# Side-chain changes in a nanobody against a Streptomyces colicin D immunity domain protein

The starting design was a 118-residue nanobody (VHH) that sat against a largely helical face of its target, a colicin D immunity protein domain-containing protein from Streptomyces. All structures and effects on binding described here came from computational prediction, not from laboratory measurement.

Target sequence: MTLPTPESRLEQATALLSQVIDVVYREGDRRYSAPYLMLQDIRDVLTRQEGGAETALKDAAEMFPMLYSAPRDGFSEFHVTQCDPDQRVEENRKFSAMVDDLRAALYG

Starting nanobody: QWQLVESGGGLVQAGGSLRLSCTASGFALSDVATGWYRQTAGNEREWVAFIFTSGRLSYADSVKGRFTISRDNAKNTVYLQMNSLKPEDTAVYYCATVDIYEVGHFSWGQGTPVTVSS

Backbone model:
Amino acid sequence: MTLPTPESRLEQATALLSQVIDVVYREGDRRYSAPYLMLQDIRDVLTRQEGGAETALKDAAEMFPMLYSAPRDGFSEFHVTQCDPDQRVEENRKFSAMVDDLRAALYG
Amino acid sequence: QWQLVESGGGLVQAGGSLRLSCTASGFALSDVATGWYRQTAGNEREWVAFIFTSGRLSYADSVKGRFTISRDNAKNTVYLQMNSLKPEDTAVYYCATVDIYEVGHFSWGQGTPVTVSS
């Protein structure tokens, strides 16, 4: 197994981040407006790539924990609820895996 | 013990300027990413400006061209220079740090209120 390049990691992180943004947007809960805006700012950092892919990943990784900065309004309280009730456990498991993969891509 | 103390807030007329300071004790600001946030009554905290450990700067669109973030490592202080202030800039301003060596750790200051009168 070869180690991913910064460029490959950046592509993966950007794709995962866009998926996370879509899930949060579809949920539509204004309690997550600040995390939603932060996710978009992180995507902007990755897309601009000022200083190249490795620098963009480091900057995004530094911003990522700020999603969890407020306990009441933070990303840690986010749950998928806009789906069939019998699918909620699975949908939240998929979302958690998506966030875990995003974190791994950002930190390497 | 890690602490952040904000200062420099106050009452100012629209068009005026303020300089906020955020001084850290117990850790070096050069080792962490630092940001300024603000919160109006009844709303979530809004990101304003961020300085990365690399020294790179980033700003929210609503403040670009009016606000400047900077860091003085010798004084262990991050500043927010706010120019051309508008009534919609009225908020409590917080600084926050993110410990890049221990993922998930962050610290907040107590906040410094800014009121911009029309």
């Amino acid at each position: 197994m070869t180690l991913p390049t910064p460029e490959s990691r950046l592509e993966q992180a950007t794709a995962l981040l866009s998926q996370v943004i879509d899930v949060v947007y579809r949920e539509g809960d204004r309690r997550y407006s600040a995390p939603y805006l932060m996710l978009q700012d992180i995507r902007d950092v990755l897309t601009r790539q000022e200083g190249g892919a490795e620098t963009a990943l480091k900057d995004a990784a530094e911003m990522f924990p700020m999603l969890y900065s407020a306990p009441r309004d933070g990303f840690s309280e986010f749950h998928v609820t806009q789906c069939d009730p019998d699918q909620r456990v699975e949908e939240n498991r998929k979302f958690s895996a998506m966030v875990d993969d995003l974190r791994a891509a950002l930190y390497g | 013990q890690w602490q952040l103390v904000e200062s420099g807030g106050g009452l100012v007329q629209a068009g005026g300027s303020l300089r906020l300071s955020c001084t850290a004790s117990g850790f070096a600001l050069s080792d962490v990413a630092t940001g300024w946030y603000r919160q109006t009554a009844g709303n979530e905290r809004e990101w304003v400006a961020f300085i990365f450990t690399s020294g790179r700067l980033s700003y929210a669109d609503s403040v670009k061209g009016r606000f400047t973030i900077s860091r003085d490592n010798a004084k262990n202080t991050v500043y927010l220079q706010m120019n051309s202030l508008k009534p919609e800039d009225t908020a409590v301003y917080y600084c926050a740090t993110v410990d890049i060596y221990e993922v998930g750790h962050f610290s907040w200051g107590q906040g410094t209120p800014v009121t911009v009168s029309s």

Residues are numbered sequentially along each chain, not by an antibody scheme. The binder's A33, F52 and I100 gathered around target E62, to which T53 was hydrogen-bonded, while its Y37, F50 and V98 lay against target M66. Binder R56 formed salt bridges with target E50 and D59, and binder F106 and W108 met the target loop at S69. In the framework, E44 and W47 rested on target A34 and D41 respectively, and K64 sat near the like-charged target R48.

Each design changed one binder residue in the parent sequence, meaning the best sequence up to that point, and was compared with it.

## Design 1: A33→I

Carrying A33→I, the modelled complex appeared more stable than that of the starting design. In CDR1, isoleucine lay against target E62, as alanine had. The larger hydrophobic side chain may have filled the space there better, although it gained no new partner. The change was carried forward.

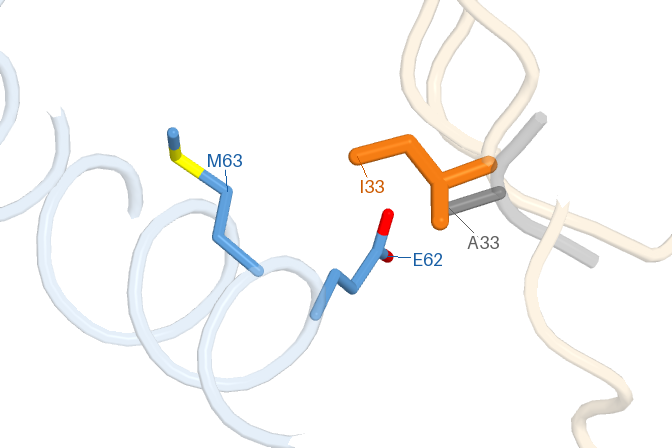
A33→I beside target E62 and M63, with the old side chain in gray, the new one in orange and target residues in blue. In every panel, a dashed line is a polar contact in that particular model; the discussion ignores those that don't recur across predictions.

## Design 2: V103→L

Given V103→L, predicted binding dropped. This CDR3 valine had only grazed target Y107, and with leucine the binder could not be placed reliably. So marginal a contact did not explain the loss, and valine stayed.

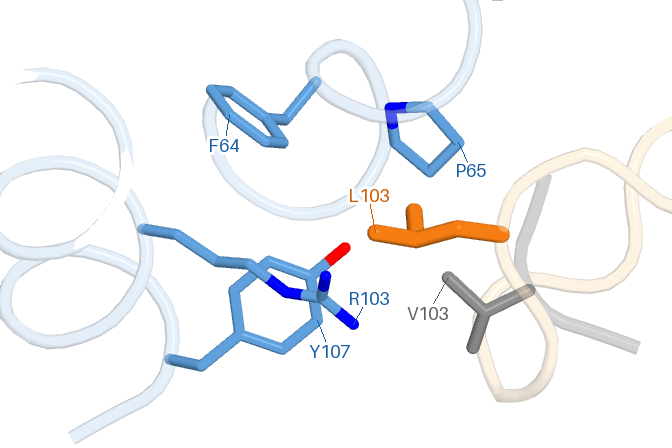
V103→L with target F64, P65, R103 and Y107.

## Design 3: F50→V

Introduced into CDR2, F50→V was a large setback for predicted binding. The phenylalanine ring had rested against target M63 and M66, whereas the valine variant had no dependable pose. Methionine side chains pair well with aromatic rings, and valine was probably too short to cover them.

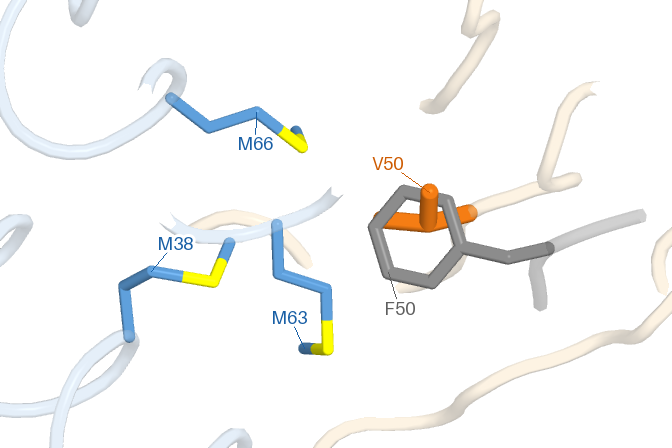
F50→V with target M38, M63 and M66.

## Design 4: V98→G

By the model's reckoning, the V98→G variant was a much stronger binder than the parent sequence. Valine in CDR3 had pressed against target P65 and M66, while glycine only brushed M66. The binder shifted, and its I33 reached target M63. Removing the side chain probably let the surrounding surface settle more snugly onto the helix. G98 joined I33 in the parent sequence.

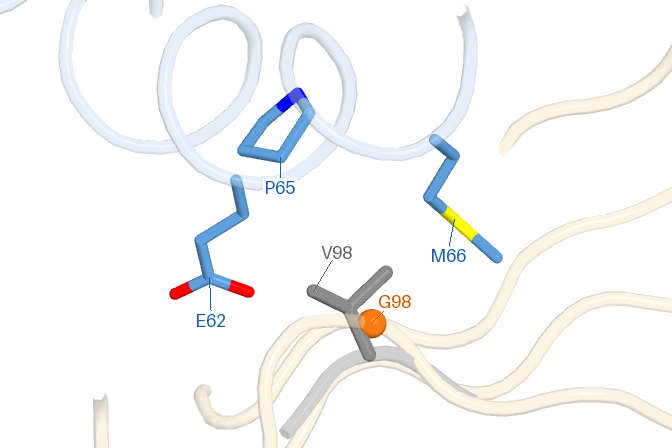
V98→G with target E62, P65 and M66.

## Design 5: E102→D

With E102→D, the computed complex appeared less stable than that of the parent sequence. Neither acidic residue kept a steady contact with the target from this CDR3 position, and binder I100 even gained one with target E62. The contacts left the decline unexplained, and the change was dropped.

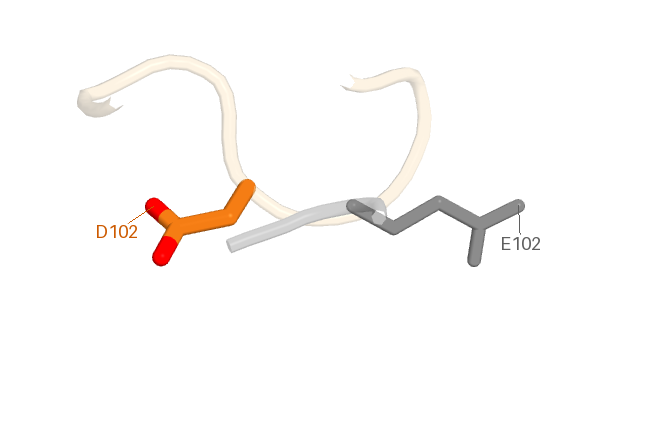
E102→D, with the old binder laid onto the new pose and no target residue near enough to draw.

## Design 6: A96→F

With A96→F, predicted binding fell sharply. Alanine, at the base of CDR3, had scarcely reached target M66, and phenylalanine made fuller contact with it. The ring may have crowded a methionine already held by binder I33, W47 and F50, so that more contact did not mean a better fit.

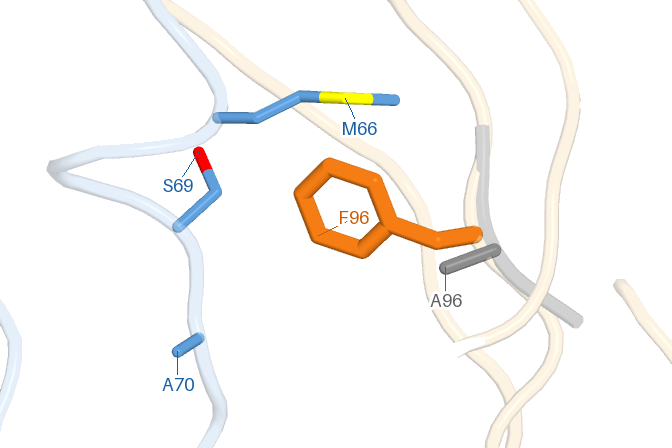
A96→F with target M66, S69 and A70.

## Design 7: L57→V

In CDR2, L57→V was a setback for modelled binding. Neither side chain touched the target consistently, yet the pose shifted and binder F106 lost its contact with target P65. Leucine may have acted indirectly, by supporting the shape of CDR2, and it was retained.

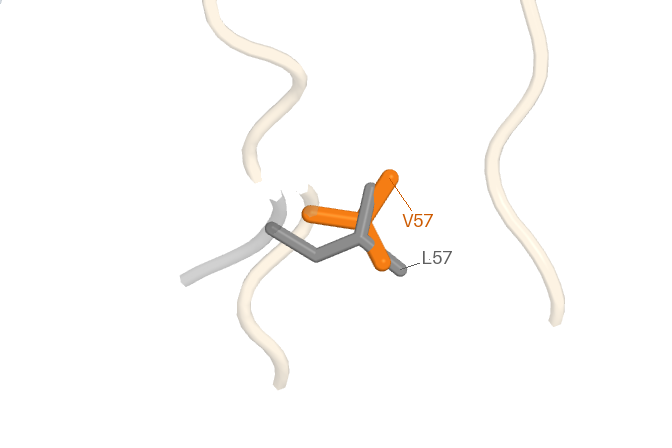
L57→V, with no target residue close enough to draw.

## Design 8: F52→R

The F52→R variant was predicted to be a far weaker binder than the parent sequence. This CDR2 ring had lain across target D59, E62 and M63, and arginine left the binder's placement uncertain. Although the nearby acids might seem to invite a positive charge, the site apparently favored a flat, nonpolar surface against the methionine and the acids' carbon atoms.

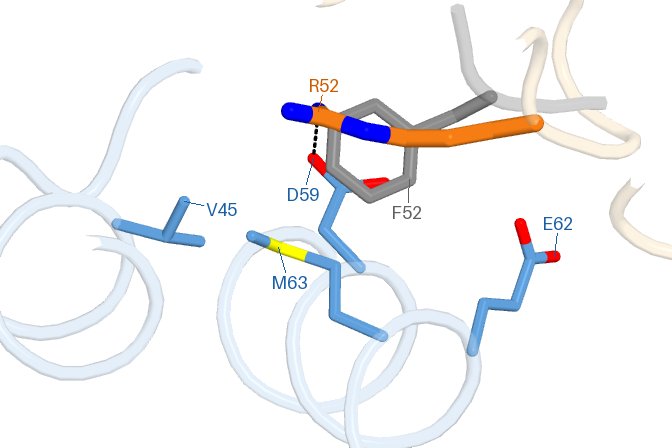
F52→R with target V45, D59, E62 and M63.

## Design 9: I33→A

Carrying I33→A, a return to the starting residue, the modelled complex appeared far less stable. Isoleucine had by now been in contact with target E62, M63 and M66, while alanine only skimmed E62. As the pose shifted, binder W47 lost target M38 and M66, and binder Y37 and E44 picked up target M38 and L37 respectively. Isoleucine's bulk seemed to anchor the arrangement adopted with G98, and it stayed.

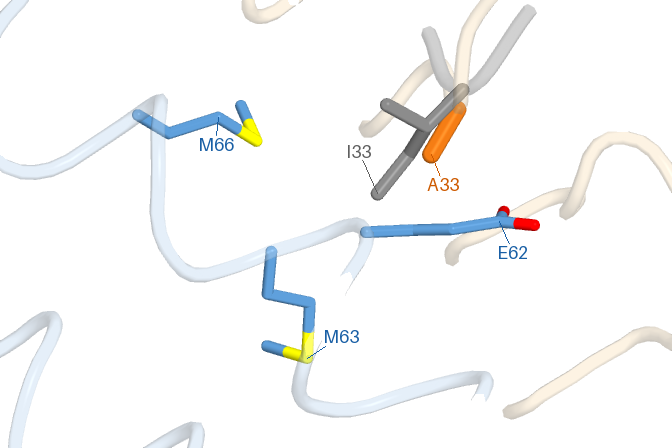
I33→A with target E62, M63 and M66.

## Design 10: G98→S

Given G98→S, computed binding dropped steeply. Glycine had lightly touched target M66, and serine added only a glancing contact with target P65. Since valine and serine both fared much worse than glycine, the position probably needed either the absence of a side chain or glycine's backbone freedom.

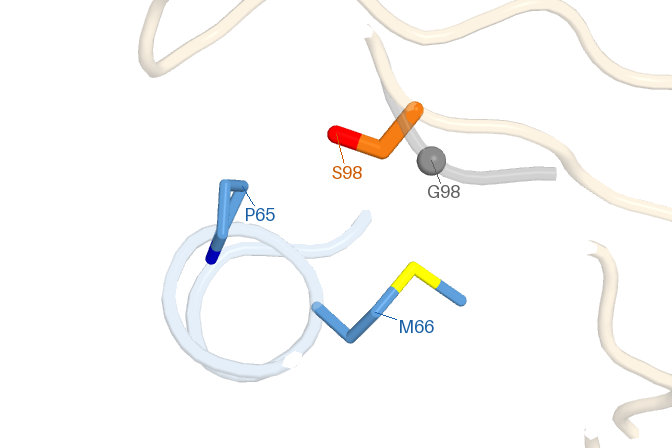
G98→S with target P65 and M66.

## Design 11: L57→N

Introduced into the parent sequence, L57→N was a major setback for predicted binding. Asparagine, like leucine, had no lasting target contact, but the binder moved and its W47 came away from target M38 and M66. Together with the valine result, this suggested a structural role for leucine that a polar residue filled especially poorly.

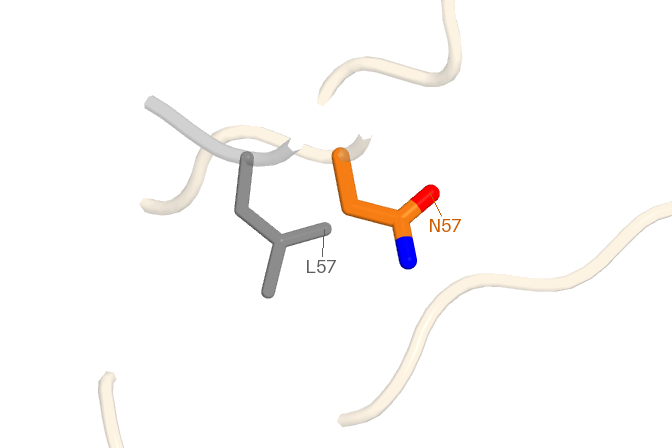
L57→N, with no target residue within drawing range.

## Design 12: F106→W

By the model's estimate, the F106→W variant bound far more weakly than the parent sequence. Phenylalanine in CDR3 had sat against target P65 and S69. Tryptophan kept S69 but exchanged P65 for target M38 and M66, with the binder in a different pose. The larger ring probably could not be accommodated in the earlier arrangement.

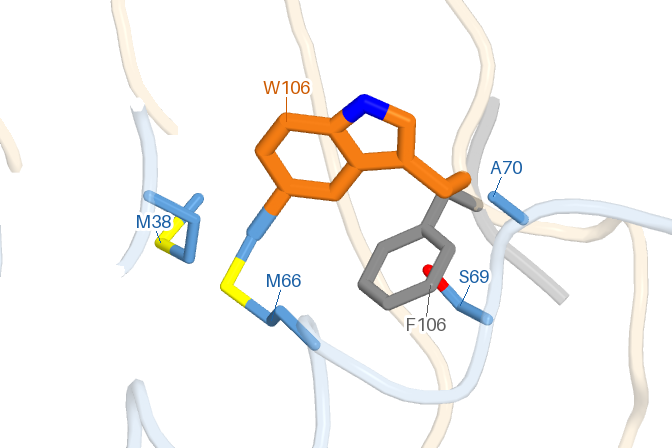
F106→W with target M38, M66, S69 and A70, the old binder laid onto the new pose.

## Design 13: T97→V

With T97→V, the predicted complex appeared much less stable. The faint contact between this CDR3 position and target M66 disappeared, and in the shifted pose binder F106 gained M66 while binder I33 lost target M63. Valine resembles threonine in shape but lacks its hydroxyl, which may have helped to organize the loop.

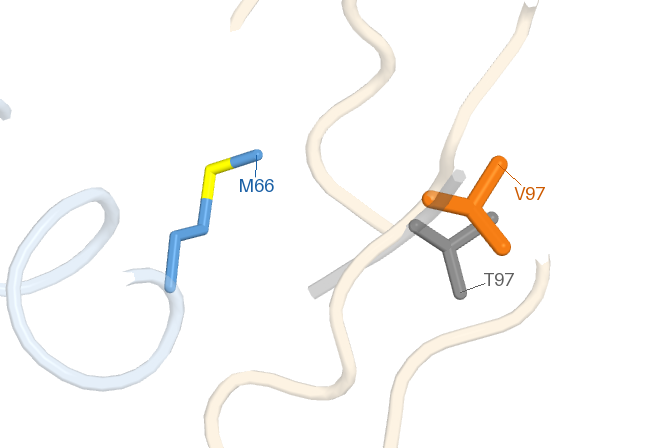
T97→V beside target M66.

## Design 14: F52→K

Given F52→K, modelled binding fell a long way. Lysine kept the ring's contacts with target D59 and M63 but lost E62, and it formed no salt bridge. The pose shifted: binder Y37 gained target M66 and a hydrogen bond to S69, and binder W47 met target D41, while binder I33 and R56 lost target M66 and T55 respectively. As with arginine, a flexible cation seemed a poor substitute for the ring.

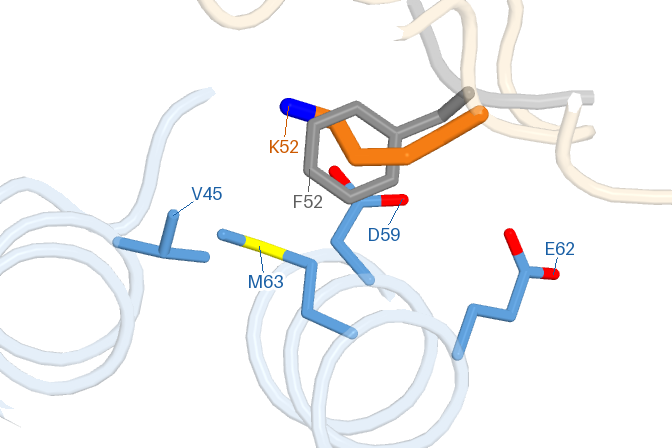
F52→K with target V45, D59, E62 and M63.

## Design 15: S58→K

In CDR2, S58→K was a large setback for computed binding. Lysine lay against target V45, which serine had only grazed, but made no salt bridge with the acids nearby. The binder shifted, its W47 trading target M66 for D41 and its F106 losing target P65. The local gain apparently did not repay that disturbance.

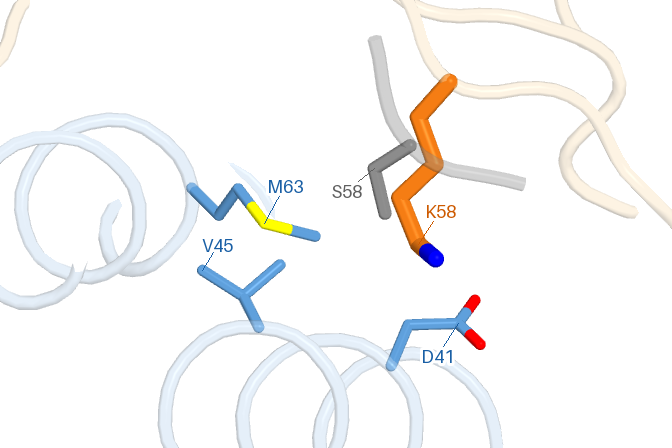
S58→K with target D41, V45 and M63.

## Design 16: S54→T

In the prediction, the S54→T variant was a much weaker binder than the parent sequence. This CDR2 serine had just reached target D59, and no trustworthy pose emerged with threonine. The added methyl group may have strained the loop, but the contacts alone did not account for so large an effect.

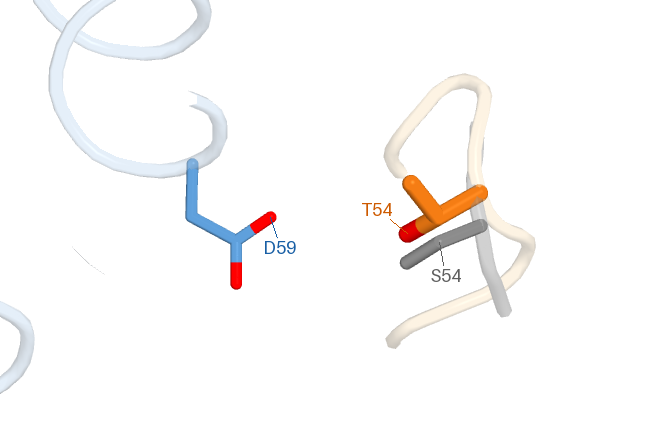
S54→T beside target D59.

## Design 17: F50→N

Carrying F50→N, the modelled complex appeared far less stable. In the parent sequence the ring spanned target M38, M63 and M66, whereas the asparagine variant could not be positioned with confidence. Both a small hydrophobic residue and a polar one had now fared badly here, suggesting that the methionines called for a broad nonpolar surface.

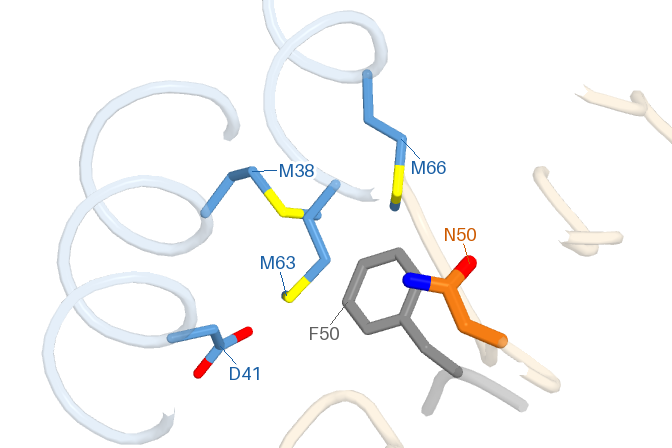
F50→N with target M38, D41, M63 and M66.

## Design 18: S58→Y

Given S58→Y, predicted binding rose. Where serine had merely brushed target V45, tyrosine lay against target D41, D44 and V45 and hydrogen-bonded to both aspartates. Unlike lysine, it offered a rigid ring tipped with a hydroxyl, which plausibly suited this partly nonpolar, partly acidic patch. The change was kept.

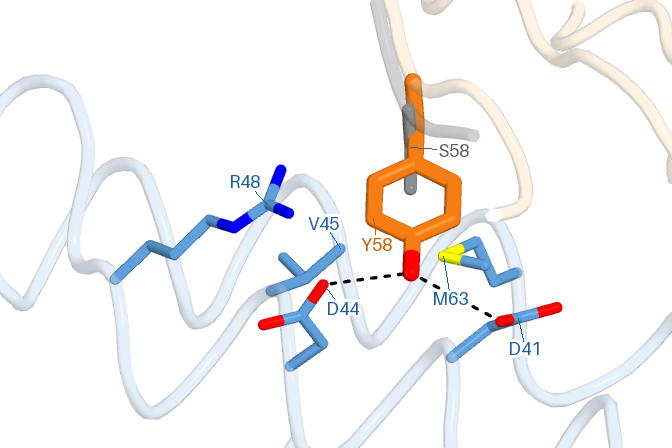
S58→Y with target D41, D44, V45, R48 and M63.

## A33→I + S58→Y + V98→G

The best design overall carried A33→I + S58→Y + V98→G. It was predicted to bind far better than the starting design, and its interface was modelled with confidence.

Final nanobody: QWQLVESGGGLVQAGGSLRLSCTASGFALSDVITGWYRQTAGNEREWVAFIFTSGRLYYADSVKGRFTISRDNAKNTVYLQMNSLKPEDTAVYYCATGDIYEVGHFSWGQGTPVTVSS

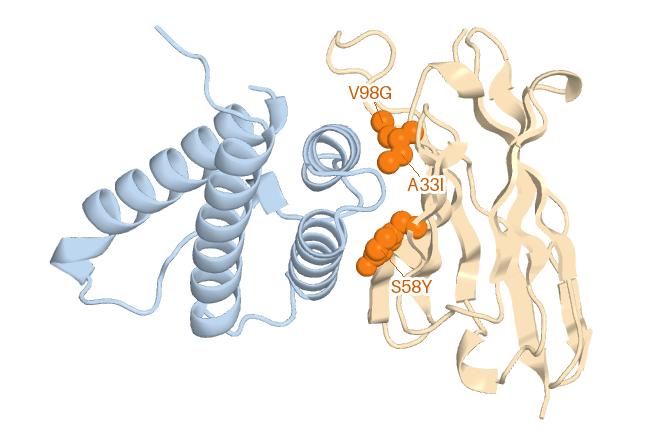
The whole final complex, with the target in pale blue, the binder in pale orange and A33→I + S58→Y + V98→G marked by orange spheres.

## What the target wanted from a binder

The predictions favored hydrophobic cover over target M38, M63 and M66, supplied by the binder's branched I33 and aromatic W47, F50 and F52. Polar contacts bordered this core: binder T53 hydrogen-bonded to target E62, binder R56 formed a salt bridge with target D59, and binder Y58 hydrogen-bonded to target D41 and D44. Binder F106 covered target P65 and, with W108, target S69. The roles of W47, T53, R56 and W108 rested on modelled contacts alone, since none was changed.

The predictions also favored small binder residues beside target M66, with glycine at 98 and alanine at 96, and keeping S54, L57, T97, E102 and V103 despite their scant contact with the target. They disfavored shrinking I33 or F50, enlarging F106, and placing a positive charge at 52 or 58, however acidic the neighboring surface. Added contact was favored where it left the hydrophobic core seated on the methionines.